# Designing a nanobody against an anti-sigma factor antagonist

The target is an anti-sigma factor antagonist, a type of protein that helps regulate bacterial transcription. The site is a largely hydrophobic patch of helices and adjoining loop residues.

Target sequence: MSLSIETSAPVGGVVEIQPRGEVDVDNAHEVREAVAAVLAAGRPRRIELDMHLVTFLDSVGISAMVAAFQLASVGGVQLVVTRPSRFVHRQLWVTGLLGLFGAPDPHVVGVSGSIQEPPVPTA

Starting nanobody sequence: EVQLVESGGGLVQPGRSLTLSCAASGSITSLQIFGWYRQAPGKQRELVAAIGPGGPNYADSVKGRFTISRDNAKNSIYLQMNSLRPEDTALYYCARKDLASLEWSYWGQGTQVTVSS

Predicted starting complex, target first:
Amino acid sequence: MSLSIETSAPVGGVVEIQPRGEVDVDNAHEVREAVAAVLAAGRPRRIELDMHLVTFLDSVGISAMVAAFQLASVGGVQLVVTRPSRFVHRQLWVTGLLGLFGAPDPHVVGVSGSIQEPPVPTA
Amino acid sequence: EVQLVESGGGLVQPGRSLTLSCAASGSITSLQIFGWYRQAPGKQRELVAAIGPGGPNYADSVKGRFTISRDNAKNSIYLQMNSLRPEDTALYYCARKDLASLEWSYWGQGTQVTVSS
Repeated sequence: MSLSIETSAPVGGVVEIQPRGEVDVDNAHEVREAVAAVLAAGRPRRIELDMHLVTFLDSVGISAMVAAFQLASVGGVQLVVTRPSRFVHRQLWVTGLLGLFGAPDPHVVGVSGSIQEPPVPTA
Repeated sequence: EVQLVESGGGLVQPGRSLTLSCAASGSITSLQIFGWYRQAPGKQRELVAAIGPGGPNYADSVKGRFTISRDNAKNSIYLQMNSLRPEDTALYYCARKDLASLEWSYWGQGTQVTVSS
């Protein structure tokens, strides 16, 4: 059991969904279902999928995220990824799907004494 | 069926600019994902830039020098390449992502860019 998902109450028309752990074939449907549940409860202006606690994402997980995007889009709801871990960002980049989810910068976790690298410029 | 045709490649000196065009045979929309790939001799194809509903994104090696854009009225996708370097020499391909299969299902034939003194 490697995935848990927390969903916020809407704030300013925005709902945040935070998966934690590993997204793979056994649990990828849970990500799509979390988005579907938000849409069934109401239709926010935007759903933010905060992925800073996601440590693994495979092709089945990406497929589930695309399905969730399409479901939100039919309902007129924007779905974006926020704070992708470096691993998640790399996975979305290499598959060409980063721009589907808002082209977010990778999340860099700061620790005491760490220097956060400058953000990678976007055009 | 969508067909993609690239143009605008050529031989240029380092430091110069080129604009590549990708003409789609059908209508394009802002919900679609297009990308520019390149393949240098003896290397695997690599994604250079992509554009989707959330805007453009780039490989680190070209960020700040290349700009992808889309003109839906002209059914065209562009790659503006500034400050060209010899390592940018490659065959450049335009492609469209198929969200049903999650594969790049439509590819052009490619346009050659050669950056040499």

Every structure and binding effect described here is predicted by computer rather than measured. Numbering is sequential along each chain, not by an antibody scheme. Each candidate is built on and compared with the working design, the best so far, and its substitutions carry forward only if it does better.

## G54T and N57Q

In the binder's CDR2, G54 makes a backbone hydrogen bond with target G99, and N57 rests against target W93 and L98. Is binding better after G54T and N57Q, or not?

It is predicted to be far worse. No reliable bound arrangement emerges, so there are no new contacts to explain the loss.

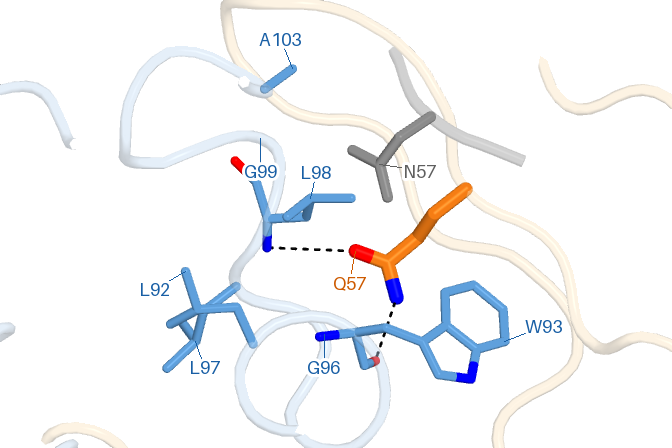
N57Q, with the old side chain gray and the new one orange, near target W93, L98 and G99 in blue. Here and below, any dashes link polar atoms that lie close in one sampled model; the description keeps to bonds found in a majority of the models.

## I33Y, G54A, Y58F and K97R

Binder I33 in CDR1 touches target L97 and L100, while K97 in CDR3 touches target L97 and hydrogen-bonds to the target's T95 backbone. G54 bonds to target G99, and Y58 grazes target W93. Are I33Y, G54A, Y58F and K97R worth making?

Probably not; binding is predicted to fall sharply. The complex becomes uncertain. Larger side chains may crowd target L97, but no substitution can be singled out.

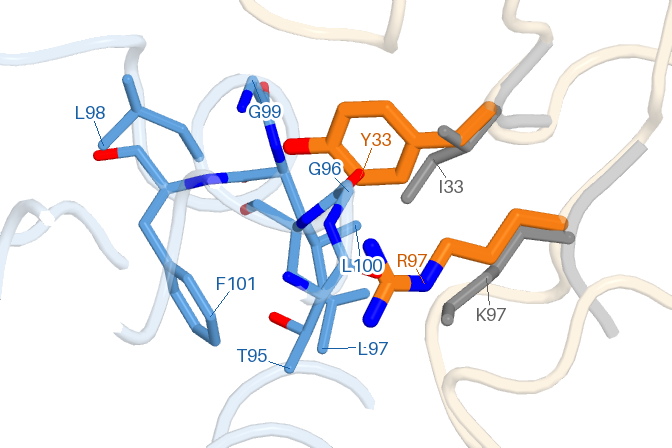
I33Y and K97R, overlaid on the earlier pose, near target T95, L97 and L100.

## G54V and W104Y

Binder G54 bonds to target G99, and W104 in CDR3 brushes target T95 and G96. What do G54V and W104Y do to binding?

They greatly weaken predicted binding. The nanobody cannot be placed reliably, leaving the cause open.

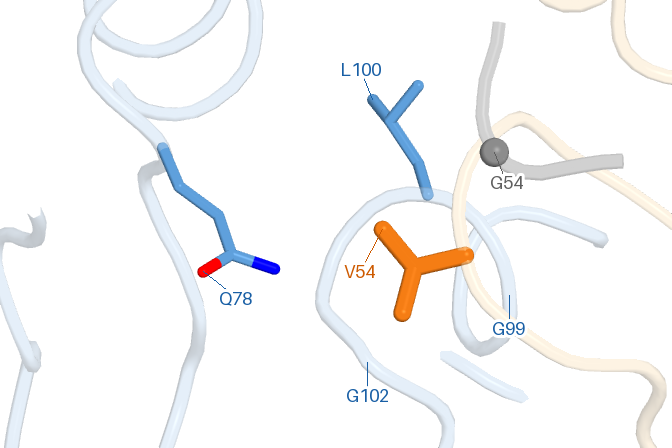
G54V near target G99, L100 and G102.

## Q32N, N57D, A100S and E103Q

Binder N57 lies against target W93 and L98, whereas Q32, A100 and E103 make no lasting contact. Is binding tighter or looser after Q32N, N57D, A100S and E103Q?

Much looser, the prediction says, with no dependable complex. A negative charge at position 57 may sit poorly among hydrophobic groups and backbone carbonyls, though the other substitutions could contribute.

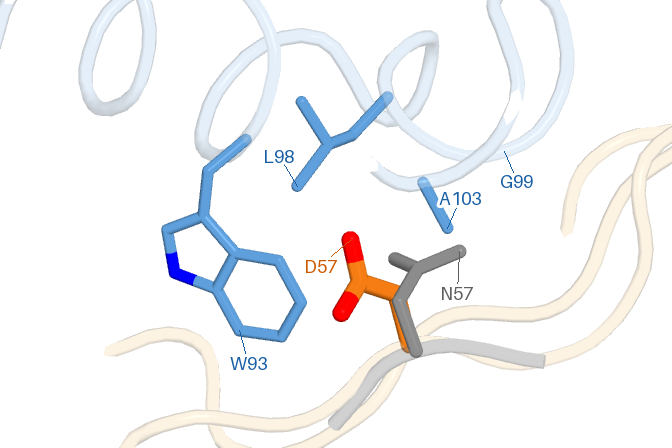
N57D near target W93, L98 and G99.

## N57W and L99T

Binder N57 meets target W93 and L98, and L99 in CDR3 meets target V66 and L100. Is binding impaired by N57W and L99T?

Yes, severely in the prediction, and no clear pose remains. Tryptophan may be too bulky, or the small, polar threonine may cover the hydrophobic patch poorly.

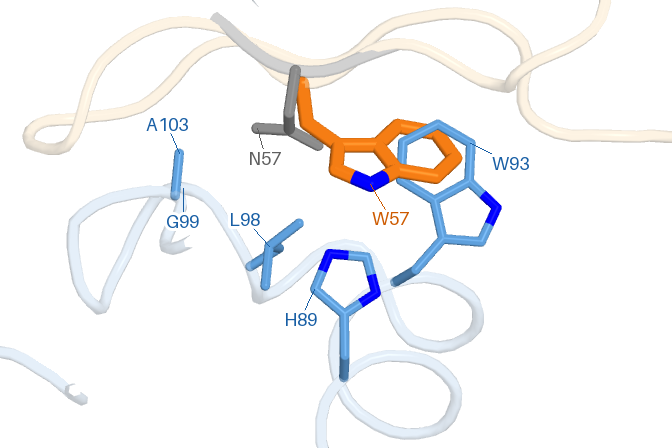
N57W, overlaid on the earlier pose, near target H89, W93 and L98.

## I33P and L99I

Binder I33 and L99 both touch target L100, and reach target L97 and V66 respectively. Do I33P and L99I improve binding, or not?

They do not: computed binding is far worse and the pose uncertain. Proline may distort CDR1, or isoleucine's branching near the backbone may spoil the fit.

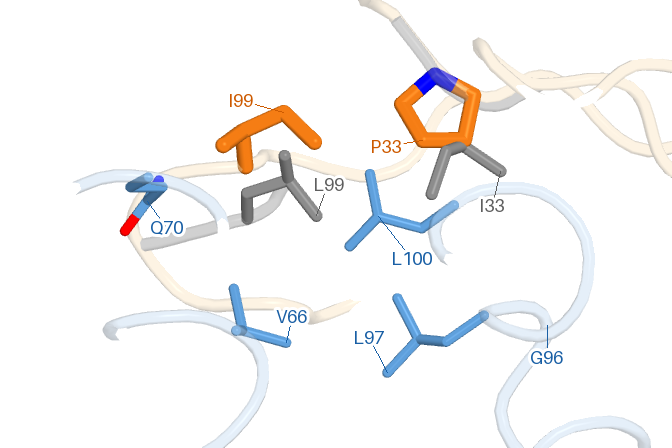
L99I and I33P, overlaid on the earlier pose, near target V66, L97 and L100.

## L31N, G55K, N57Q and Y58I

Binder L31 in CDR1 has no regular partner. G55 skims target G99, Y58 skims target W93, and N57 leans on target W93 and L98. Are L31N, G55K, N57Q and Y58I worthwhile?

Probably, yes. A gain in binding is predicted, and all four enter the working design.

K55 takes over the backbone bond to target G99 from G54 and lies against target G102 and A103. Q57 keeps the old packing, adds target G96, and hydrogen-bonds to the backbone of target W93 and L98. N31 and I58 add no contacts, while framework L47 leaves target W93 and binder L99 leaves target L100.

Glutamine's extra carbon plausibly brings its amide within reach of the target backbone. Yet N57Q fares badly with G54T in the starting design, so its surroundings seem to matter.

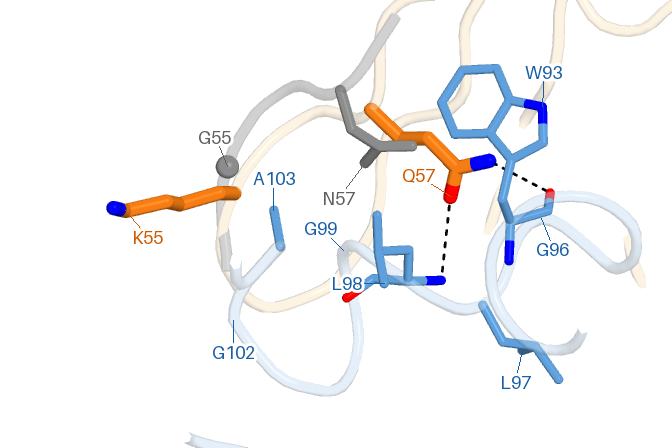
N57Q and G55K near target W93, L98, G99 and G102.

## K55G, Q57N, I58Y and S105D

Binder K55 bonds to target G99, and Q57 to target W93 and L98. I58 grazes target W93, and S105 has no steady partner. What happens to binding with K55G, Q57N, I58Y and S105D?

Nothing notable; predicted binding holds about steady, and the working design stays.

The hydrogen bonds from positions 55 and 57 disappear, but binder G54, L47 and L99 recover their original contacts. The two arrangements may be comparable, so the previous gain cannot simply be credited to K55 and Q57.

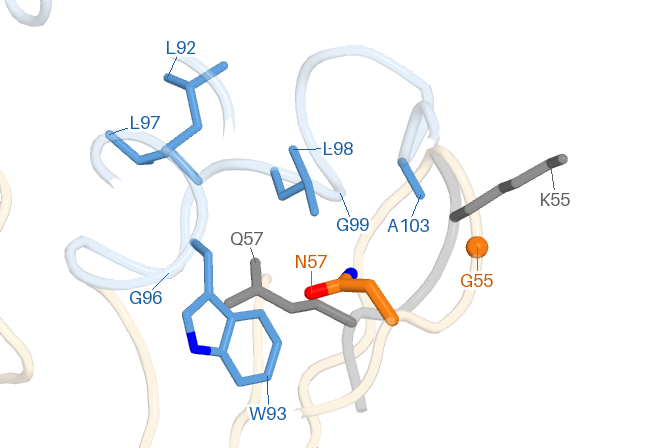
Q57N and K55G near target W93, L98 and G99.

## Q32N, K55G, Q57H and L102G

Binder K55 and Q57 hold the target backbone at W93, L98 and G99. L102 in CDR3 covers target I62, S63 and V66, and Q32 makes no lasting contact. Do Q32N, K55G, Q57H and L102G tighten or loosen binding?

They are predicted to loosen it greatly, leaving no trustworthy pose. Glycine removes a hydrophobic side chain from the target helix, and histidine may be a poor stand-in for an amide.

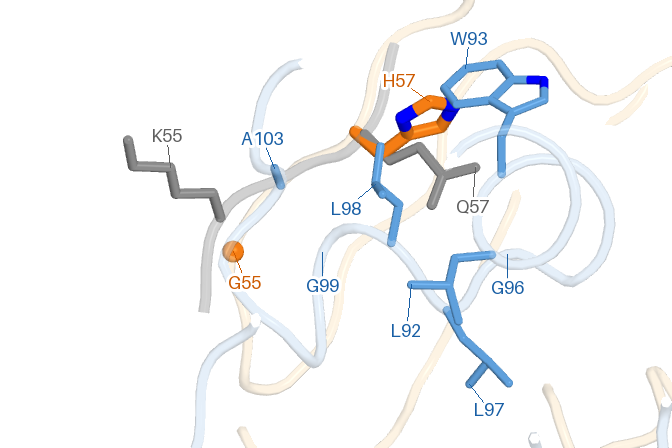
Q57H and K55G, overlaid on the earlier pose, near target W93, L98 and G99.

## G54T and S105D

Binder G54 now only brushes target G99, and S105 in CDR3 has no steady partner. Do G54T and S105D impair binding?

Not at all; predicted binding is enhanced, and both are kept.

T54 nestles against target F69 and L100 and hydrogen-bonds to the backbone of target G99 and L100. Q57 also gains a bond to the target's L97 backbone.

Threonine offers a methyl for hydrophobic neighbours and a hydroxyl for exposed backbone. It is the likelier contributor, since D105 makes no regular contact, but it is not tested alone. The T54 and Q57 pair that fares badly in the starting design is now favored, perhaps owing to the changes at 31, 55, 58 or 105.

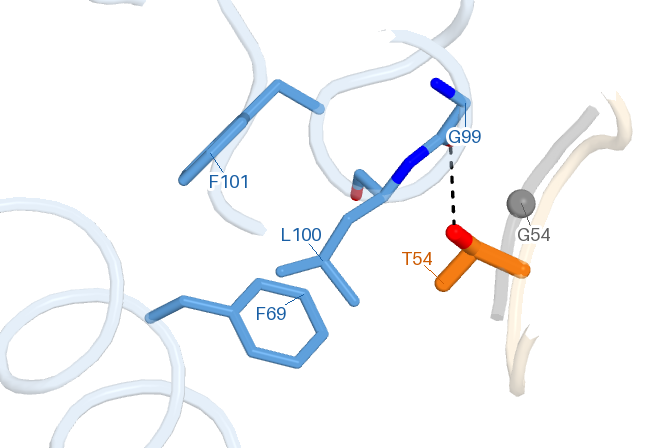
G54T near target F69, G99 and L100.

## A59F and W104H

Binder A59 in CDR2 sits against target W93, and W104 skims target T95 and G96. Is binding better after A59F and W104H, or not?

It is computed to be much worse, with no settled pose. Phenylalanine may not fit the space alanine occupies, although histidine could share the blame.

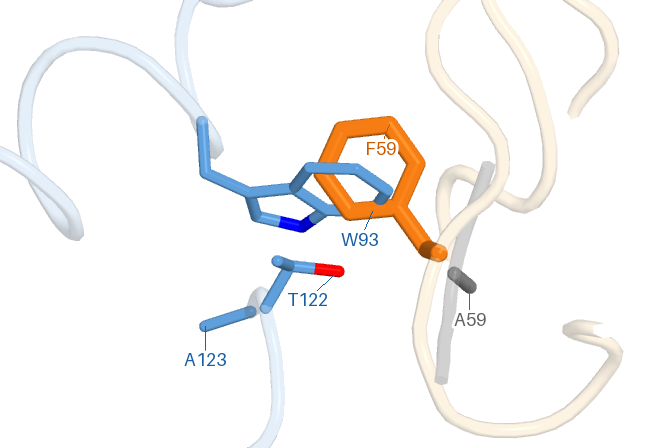
A59F, overlaid on the earlier pose, near target W93, T122 and A123.

## P56G and A59L

Binder P56 in CDR2 lightly touches target G99 and A103, and A59 meets target W93. Are P56G and A59L worth adopting?

Probably not; a large fall in binding is predicted.

L59 still meets target W93, but G56 has no steady contact. T54 loses its packing on target F69 and L100 and its bond to the latter, gaining a backbone-to-backbone bond with target G99. Binder I33 and A50 pick up target L100 and G96 respectively. Glycine's flexibility or leucine's bulk may shift CDR2 from its favored position.

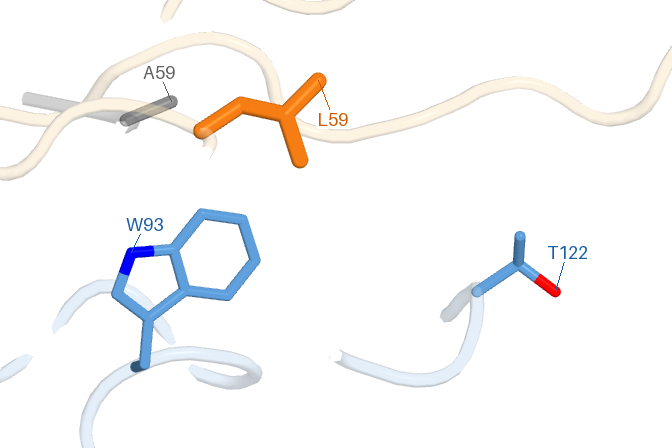
A59L near target W93 and T122.

## K55R and Q57Y

Binder K55 contacts target G99, G102 and A103, while Q57 bonds to the backbone of target W93, L97, L98 and G99. What do K55R and Q57Y do to binding?

They weaken it drastically in the prediction, and the pose is unresolved. Arginine keeps the positive charge, so exchanging the slim amide for a ring is the likelier cause.

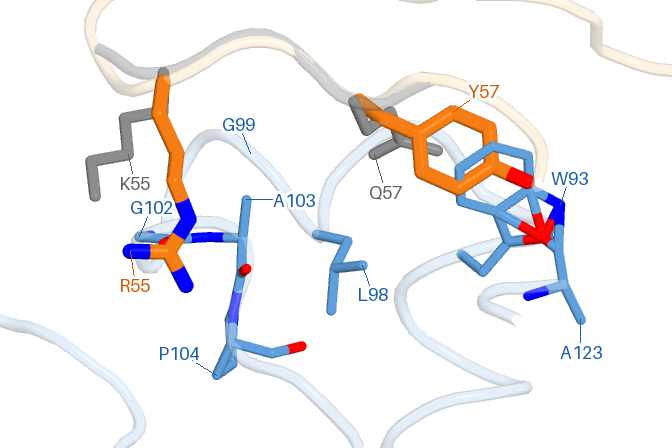
Q57Y and K55R, overlaid on the earlier pose, near target W93, G99 and A103.

## I33V and A50L

Binder I33 rests on target L97, and A50 in CDR2 just reaches target G96. Is binding tighter or looser with I33V and A50L?

Far looser, as modelled, with no convincing complex. Valine may fall short of target L97, or leucine may crowd the target loop.

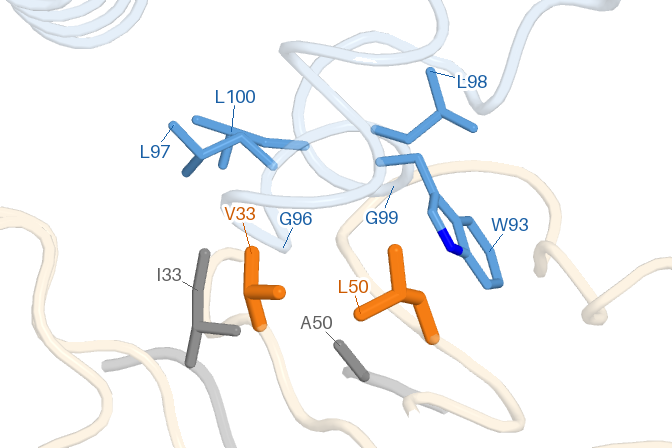
A50L and I33V near target W93, G96 and L97.

## A50L, P56R, I58F and L102T

Binder A50 grazes target G96, P56 target G99 and A103, and I58 target W93. L102 lies on target S63 and V66. Is binding impaired by A50L, P56R, I58F and L102T?

Yes, heavily, by prediction. The pose is again uncertain. A50L recurs as a suspect, but losing proline's rigidity or the hydrophobic surface of L102 could also matter.

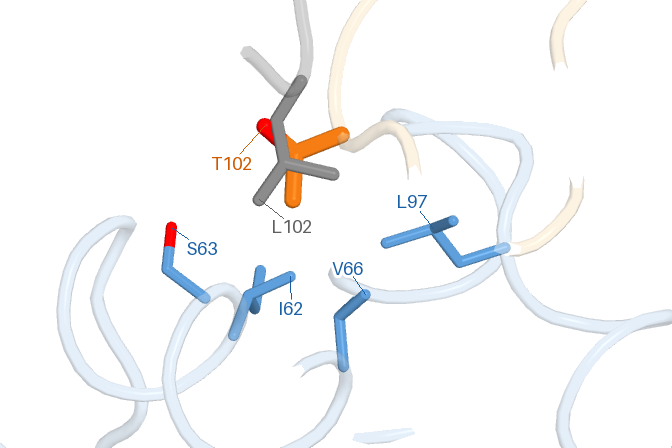
L102T near target I62, S63 and V66.

## I33F and K55G

Binder I33 touches target L97, and K55 contacts target G99, G102 and A103. Do I33F and K55G make binding better, or not?

They make predicted binding far worse, with no reliable placement. K55G is tolerated in an earlier combination, which tentatively points to an oversized ring at position 33.

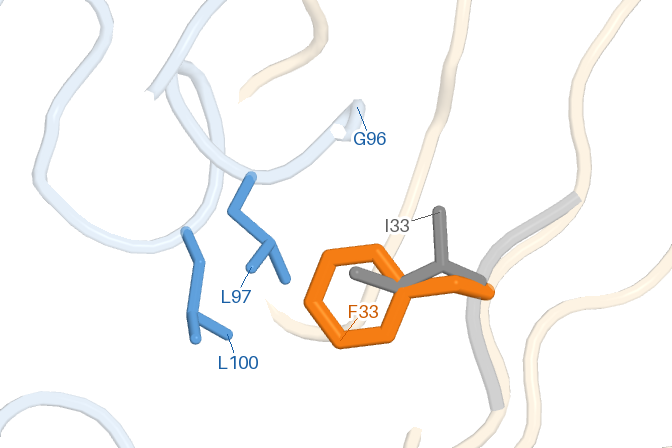
I33F, overlaid on the earlier pose, near target G96, L97 and L100.

## E103P and W104F

In the binder's CDR3, E103 has no regular partner and W104 only brushes target T95 and G96. Are E103P and W104F worth making?

Probably, yes. Binding is predicted to improve, and both are kept.

F104 and I33 now press against target G96, and L47 returns to target W93. L102 trades target S63 and V66 for S59, and T54 stops packing against target L100. The smaller ring may settle closer to the glycine backbone, while P103, without steady contact, may stiffen CDR3. Their contributions cannot be separated.

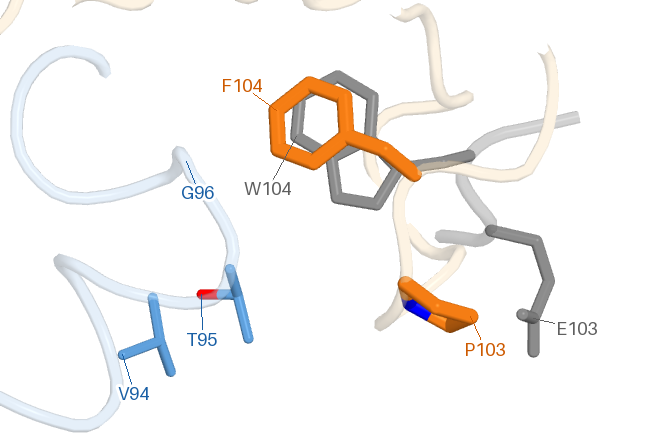
W104F and E103P near target V94, T95 and G96.

## The resulting design

The best design carries L31N, G54T, G55K, N57Q, Y58I, E103P, W104F and S105D. It is predicted to bind far better than the starting nanobody, with a confidently modelled interface.

Final sequence: EVQLVESGGGLVQPGRSLTLSCAASGSITSNQIFGWYRQAPGKQRELVAAIGPTKPQIADSVKGRFTISRDNAKNSIYLQMNSLRPEDTALYYCARKDLASLPFDYWGQGTQVTVSS

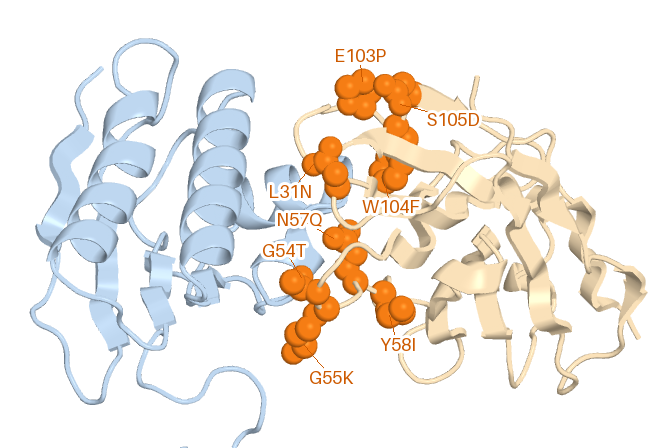
The final complex, with the target pale blue, the binder pale orange and the changed side chains as orange spheres.

## What this target wants from a binder

The predictions favor hydrogen bonds to the target backbone between W93 and L100, surrounded by compact hydrophobic contacts. CDR2 supplies the bonds through a small hydroxyl-bearing residue at 54, the backbone of K55 and a long, neutral amide at 57, a combination whose value depends on context.

Around them, binder L47 and A59 meet target W93, P53 and L99 meet target L100, and L102 meets target S59 and I62. Isoleucine at 33 suits target G96 and L97, and phenylalanine at 104, introduced with P103, also covers target G96.

The predictions favor keeping alanine at binder positions 50 and 59, proline at 56 and leucine at 99 and 102. They disfavor candidates that replace I33 or put a ring or negative charge at 57. Because every candidate combines substitutions, these preferences remain inferences about individual positions.